# Substitutions in a minibinder against a molybdopterin-guanine dinucleotide biosynthesis protein

The binder covers a helical, largely nonpolar surface, bordered by arginines, on a molybdopterin-guanine dinucleotide biosynthesis protein from Actinomycetota. All structures and outcomes here are computed, and none has been confirmed by experiment.

Target sequence: MNPLAEWTRLVCDELAVTDAVDMDEVTRQILVLTREVAHSVDRPAGPVTMYLIGLAAGRSADPAATTAASLATVREMVERWTPAE

Starting binder, 92 residues: SNLTAEDLVEMIPHPKVQKMAKAQLKAYEKAQQDPNFDFDDLVKILDDIDNDGDDDDDGDDIKIIKKLAVAAVKTRNPWVLYFFLAGLLTFS

Binder helix 4 runs past target R43, P44, V48 and Y51, while helix 5 lies across target I30, T34, P47, M50 and G54. Each mutant is made from, and compared with, the working design, meaning the best binder so far. Substitutions always refer to the binder.

## 1. F83K

Predicted binding deteriorates after F83K. In helix 5, F83 rests against target I30, M50, I53, G54 and T67. Lysine loses I53 and probably brings a poorly compensated charge into this mostly nonpolar pocket. A new contact between binder Y82 and target M23 does not make up for it.

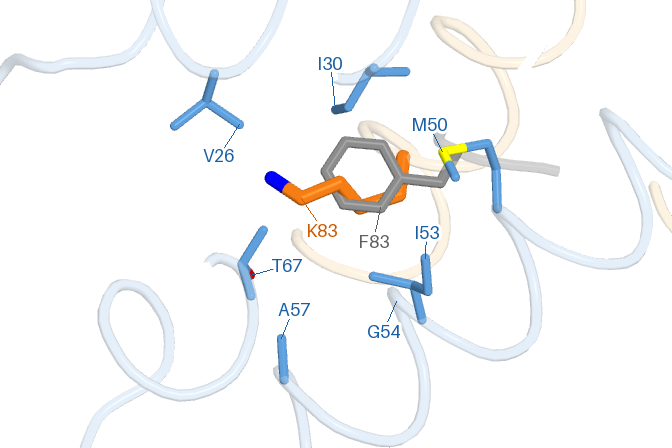
F83K near target I30, M50, I53 and T67, with the old side chain gray, the new one orange and target residues blue. The close-ups each come from a single predicted structure, whose polar contacts are dashed; some don't hold up in repeat predictions, and the text doesn't count them.

## 2. Y82P+F83H

Y82P+F83H is predicted to roughly equal the working design. Y82 only grazes target T27, whereas P82 meets target W7. H83 gives up target I30 but keeps M50, I53 and G54 and hydrogen bonds to T67. Binder T90 also gains a hydrogen bond to target T34. Gains and losses may cancel.

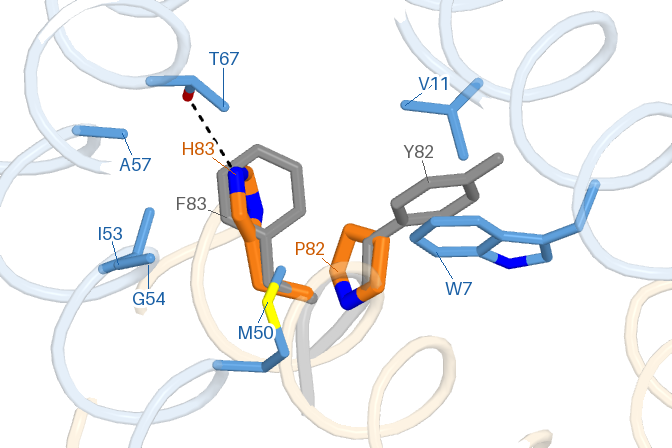
Y82P+F83H with target W7, M50, I53 and T67, the old binder laid onto the new pose.

## 3. Y82H

For Y82H, the predicted verdict is neutral. Histidine makes no stable contact with the target, and the tyrosine's marginal contact with target T27 appears dispensable.

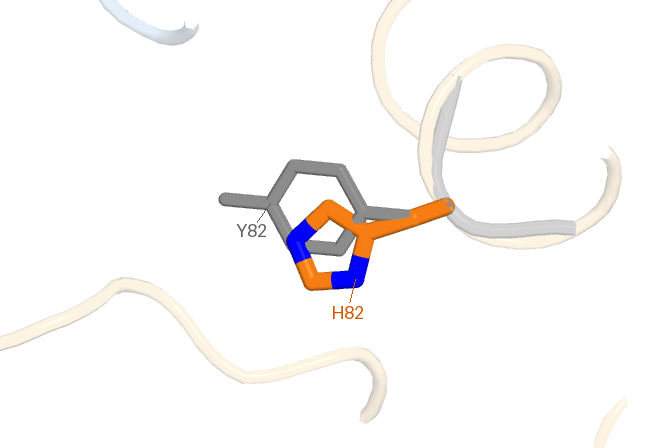
Y82H, with the old binder laid onto the new pose and no target residue close enough to draw.

## 4. D61W+A71V

The D61W+A71V mutant is predicted to bind far worse. In helix 4, D61 forms a salt bridge with target R43 and touches P44, while A71 sits against target Y51. The mutant cannot be placed reliably, so its contacts are unknown. Lost charge pairing or crowding by either larger residue could be responsible.

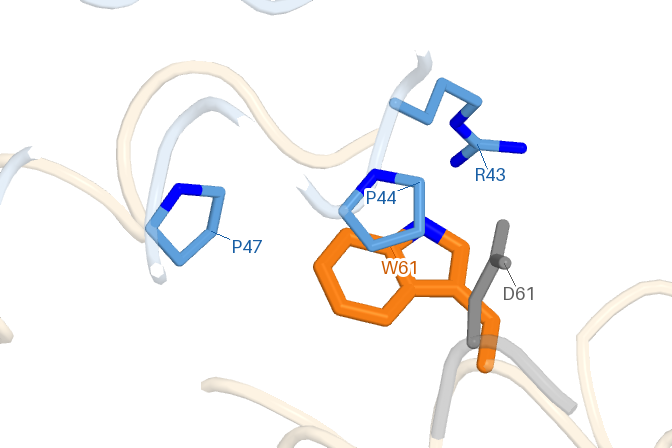
D61W beside target R43, P44 and P47.

## 5. D61E

D61E is modelled as equivalent to the working design. Glutamate preserves the salt bridge to target R43 and the contact with P44, although it lies near the like charge of target D42. Binder T90 and F91 pick up target A38 and P47, respectively. Either acid seems to serve here.

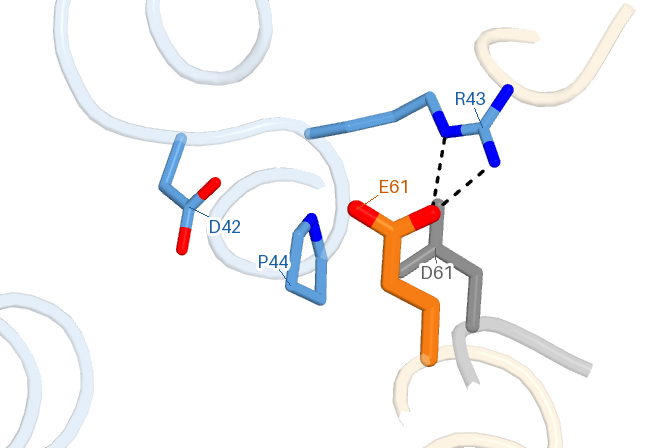
D61E beside target D42, R43 and P44.

## 6. Y82R

Y82R is inconsequential for predicted binding. Arginine trades the faint contact with target T27 for packing against M23, and binder F83 reaches target V26. Position 82 appears peripheral enough to accept very different side chains.

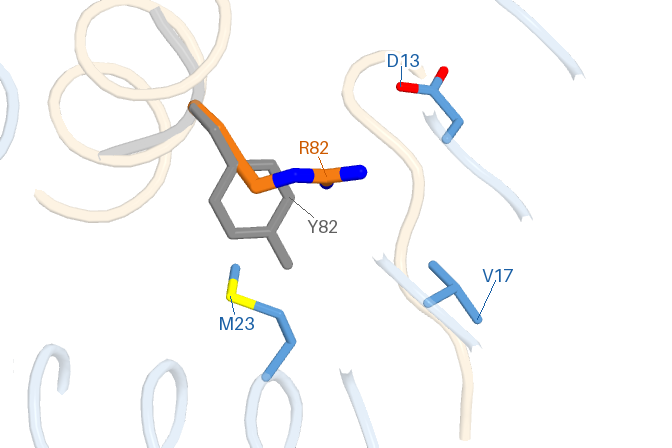
Y82R with target D13, V17 and M23, the old binder laid onto the new pose.

## 7. F83N

Binding is predicted to weaken after F83N. Asparagine retains target M50 and G54 but loses I30, I53 and T67, while binder W79 adds target A64. The short, polar side chain probably leaves the pocket underfilled.

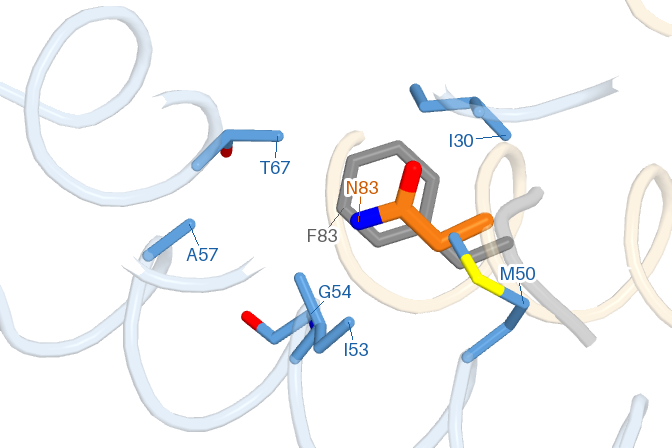
F83N among target I30, M50, I53, G54 and T67.

## 8. S1P+T90D

S1P+T90D is expected to match the working design. Serine and proline alike only brush target D24 from the binder's N-terminus. In helix 5, D90 loses threonine's contact with target T34 and stays against R35, without a salt bridge. A new hydrogen bond from binder Y82 to target T27 may offset the loss.

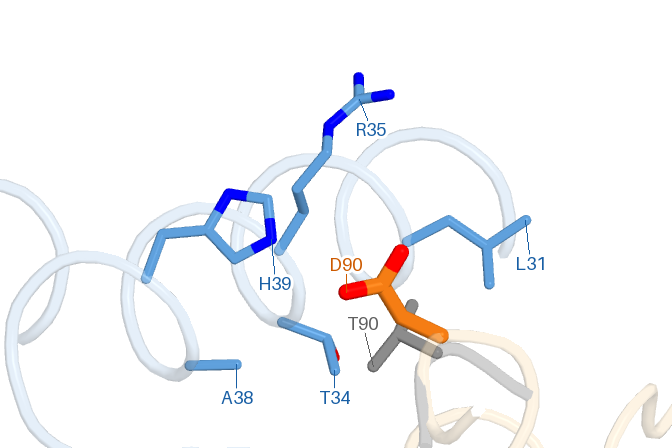
T90D near target L31, T34 and R35.

## 9. F83Y

F83Y yields a predicted gain. Tyrosine keeps the phenylalanine's packing against target I30, M50, I53, G54 and T67 and adds a hydrogen bond to T67. The ring evidently suits the nonpolar walls, while the hydroxyl finds a polar partner among them. This mutant becomes the working design.

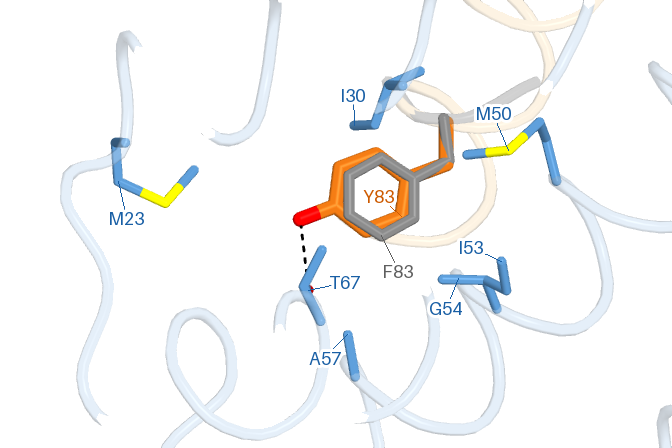
F83Y among target I30, M50, I53, G54 and T67.

## 10. D58L+L68P

The modelled interface of D58L+L68P is far worse, with no trustworthy pose. Leucine cannot reproduce the salt bridge from D58 to target R43. Proline replaces a leucine lying against target V48 and Y51 and, lacking a backbone NH, may distort helix 4. The two effects cannot be separated.

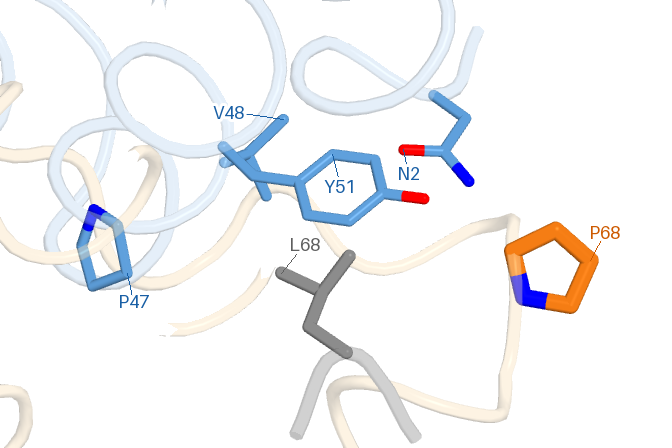
L68P near target P47, V48 and Y51, the mutant laid onto the earlier design's pose.

## 11. D61Q+F91V

D61Q+F91V is predicted to be worse than the working design. Glutamine keeps target P44 and removes the like charge near D42, but forfeits the salt bridge to R43. In the C-terminal loop, V91 touches target P47 where F91 touched R43, and binder S92 loses its backbone hydrogen bond to R43. Releasing this arginine is the likely cost, though neither substitution can be singled out.

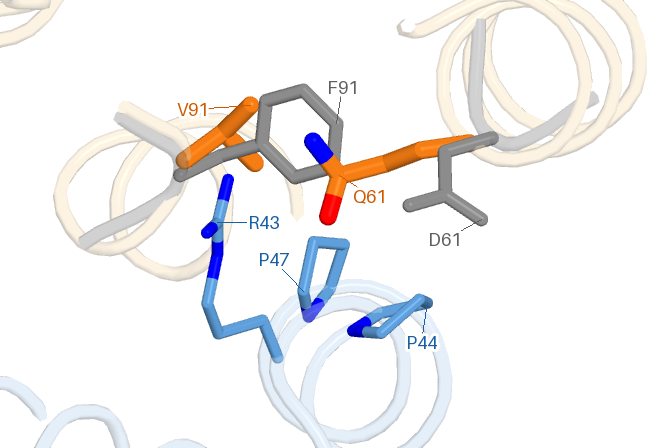
D61Q+F91V with target R43, P44 and P47, the old binder laid onto the new pose.

## 12. D52A

D52A has no appreciable effect on predicted binding. Neither side chain at this loop position makes lasting contact with the target, so removing the charge costs no evident interaction.

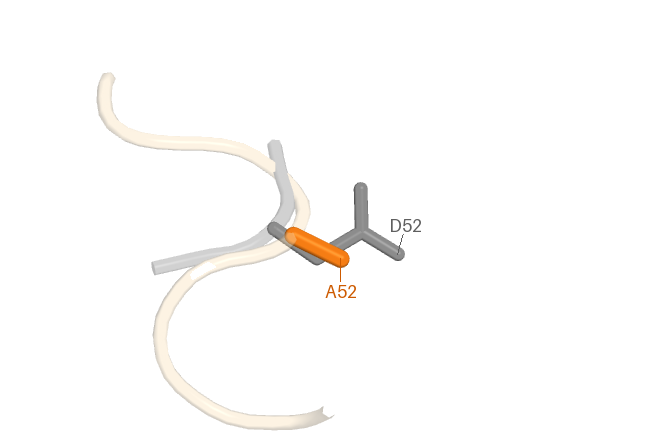
D52A, with no target residue close enough to draw.

## 13. Y83A+F84W

Predicted binding deteriorates sharply after Y83A+F84W. Alanine keeps only target M50, losing the rest of the pocket and the hydrogen bond to T67. W84 retains target P47 and adds Y51, while binder W79 shifts from target A57 and G58 to A64. An emptied pocket is the plausible cause, consistent with F83N, but the tryptophan may contribute.

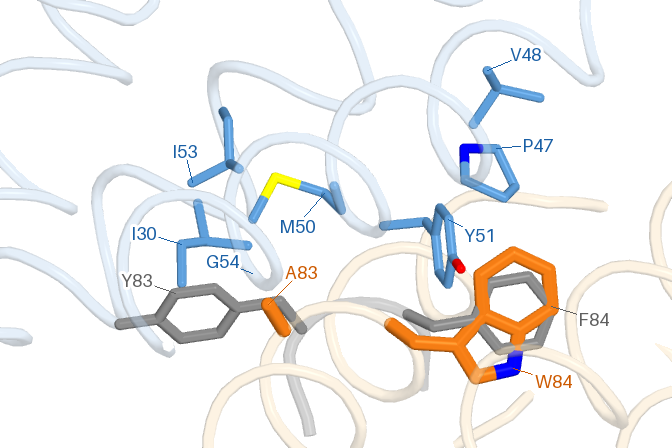
Y83A+F84W with target I30, P47, M50, Y51 and I53.

## 14. A72V

A72V is expected to bind less well than the working design. Both residues touch target Y51 from helix 4, so the contacts do not explain the result. Branched valine may fit less easily against the ring, and it favors a helix less than alanine does.

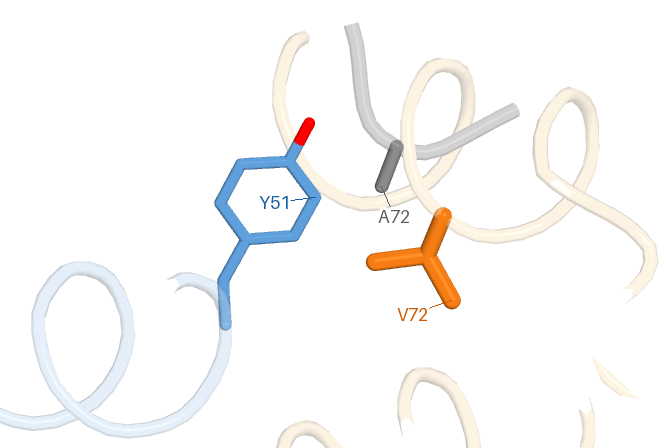
A72V beside target Y51.

## 15. G87S

The predicted verdict for G87S is a gain. Glycine in helix 5 hardly reaches target T34, P47 and M50, whereas serine packs against all three, apparently filling a small gap. Binder L68 and T75 gain target P47 and Y51, respectively, and L3 forms a backbone hydrogen bond to target D24, although binder T90 loses T34. G87S is carried forward.

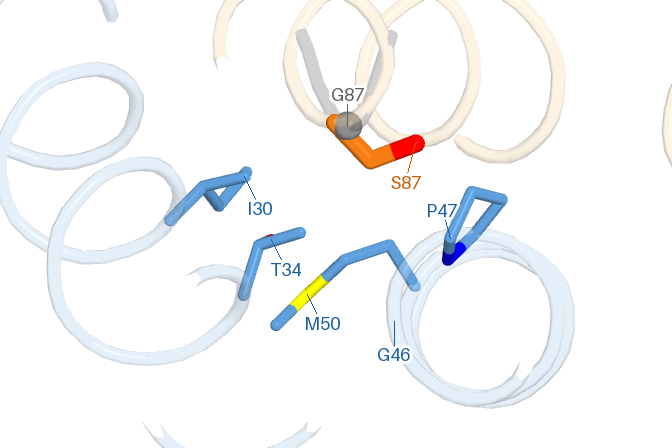
G87S with target T34, P47 and M50, the old binder laid onto the new pose.

## 16. E29H

The E29H mutant is predicted to bind no differently. This helix 2 position has no persistent target contact as glutamate or histidine, which probably explains the tolerance.

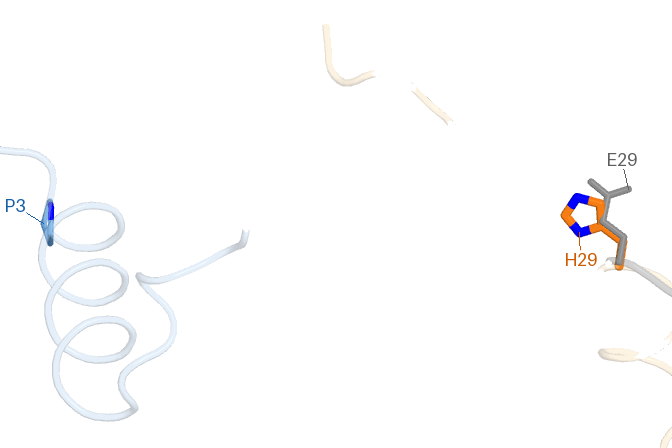
E29H with target P3.

## 17. W79Y+T90V

W79Y+T90V is modelled as better than the working design. Y79 keeps the tryptophan's contacts with target G54, A57, G58 and P63 and adds V21 and M23. T90 now touches only target L31, while the similarly sized but nonpolar valine also reaches T34 and R35. Binder N77 gains a hydrogen bond to the backbone of target G54. Broader packing at either end of helix 5 could account for the improvement, and both substitutions are retained.

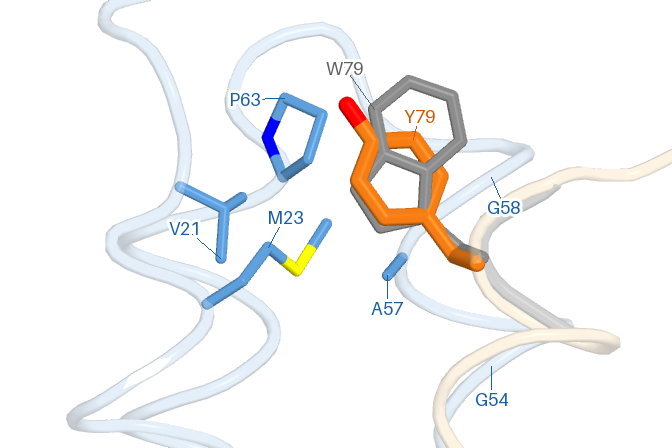
W79Y with target V21, M23, G54, A57, G58 and P63.

## 18. N2K+V90F

N2K+V90F harms predicted binding. Lysine loses the contact N2 made with target D24, despite its complementary charge. F90 leaves target L31 and T34 for R35 and H39, suggesting that the ring is too large for the valine's site. Binder N77 also loses its hydrogen bond to target G54. Either substitution may contribute, and neither is kept.

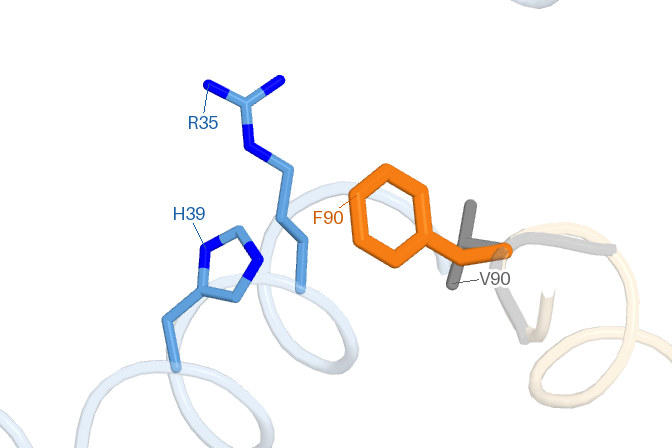
V90F with target R35 and H39, the old binder laid onto the new pose.

## The resulting design

The best design carries W79Y+F83Y+G87S+T90V. It has a confidently modelled interface and is predicted to bind far better than the starting binder.

Final sequence: SNLTAEDLVEMIPHPKVQKMAKAQLKAYEKAQQDPNFDFDDLVKILDDIDNDGDDDDDGDDIKIIKKLAVAAVKTRNPYVLYYFLASLLVFS

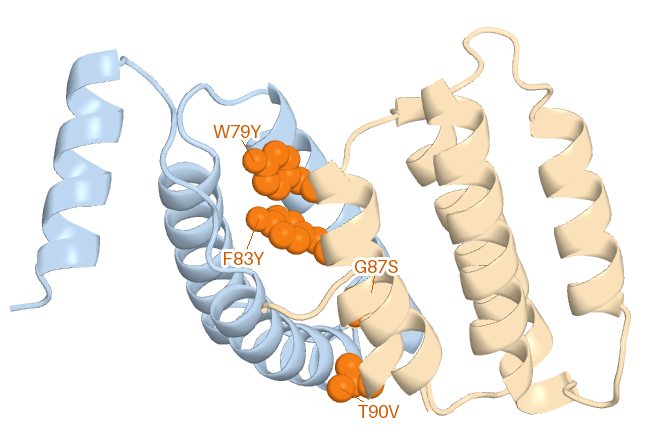
The final complex, with the target pale blue, the binder pale orange and side chains that differ from the start as orange spheres.

## What the predictions favor

Along binder helix 5, the predictions favor an aromatic ring at position 83, best of those tried a tyrosine that fills the pocket at target I30, M50 and I53 and hydrogen bonds to T67. Position 87 suits a small side chain, serine over glycine, against target T34, P47 and M50. Y79 and V90 are favored as a pair, with the ring over target G54 and P63 and the compact nonpolar residue against L31 and T34.

On helix 4, they favor keeping acids at 58 and 61 facing target R43, supported by binder F91 and S92, and keeping L68, A71 and A72 against target Y51. Much of this evidence comes from double mutants. Binder positions 29, 52 and 82 tolerate the changes tried.

The predictions argue against lysine or asparagine at 83 and valine at 72. With less certainty, they also disfavor alanine at 83, proline at 68, a bulky ring at 90 and removal of the acids that pair with target R43.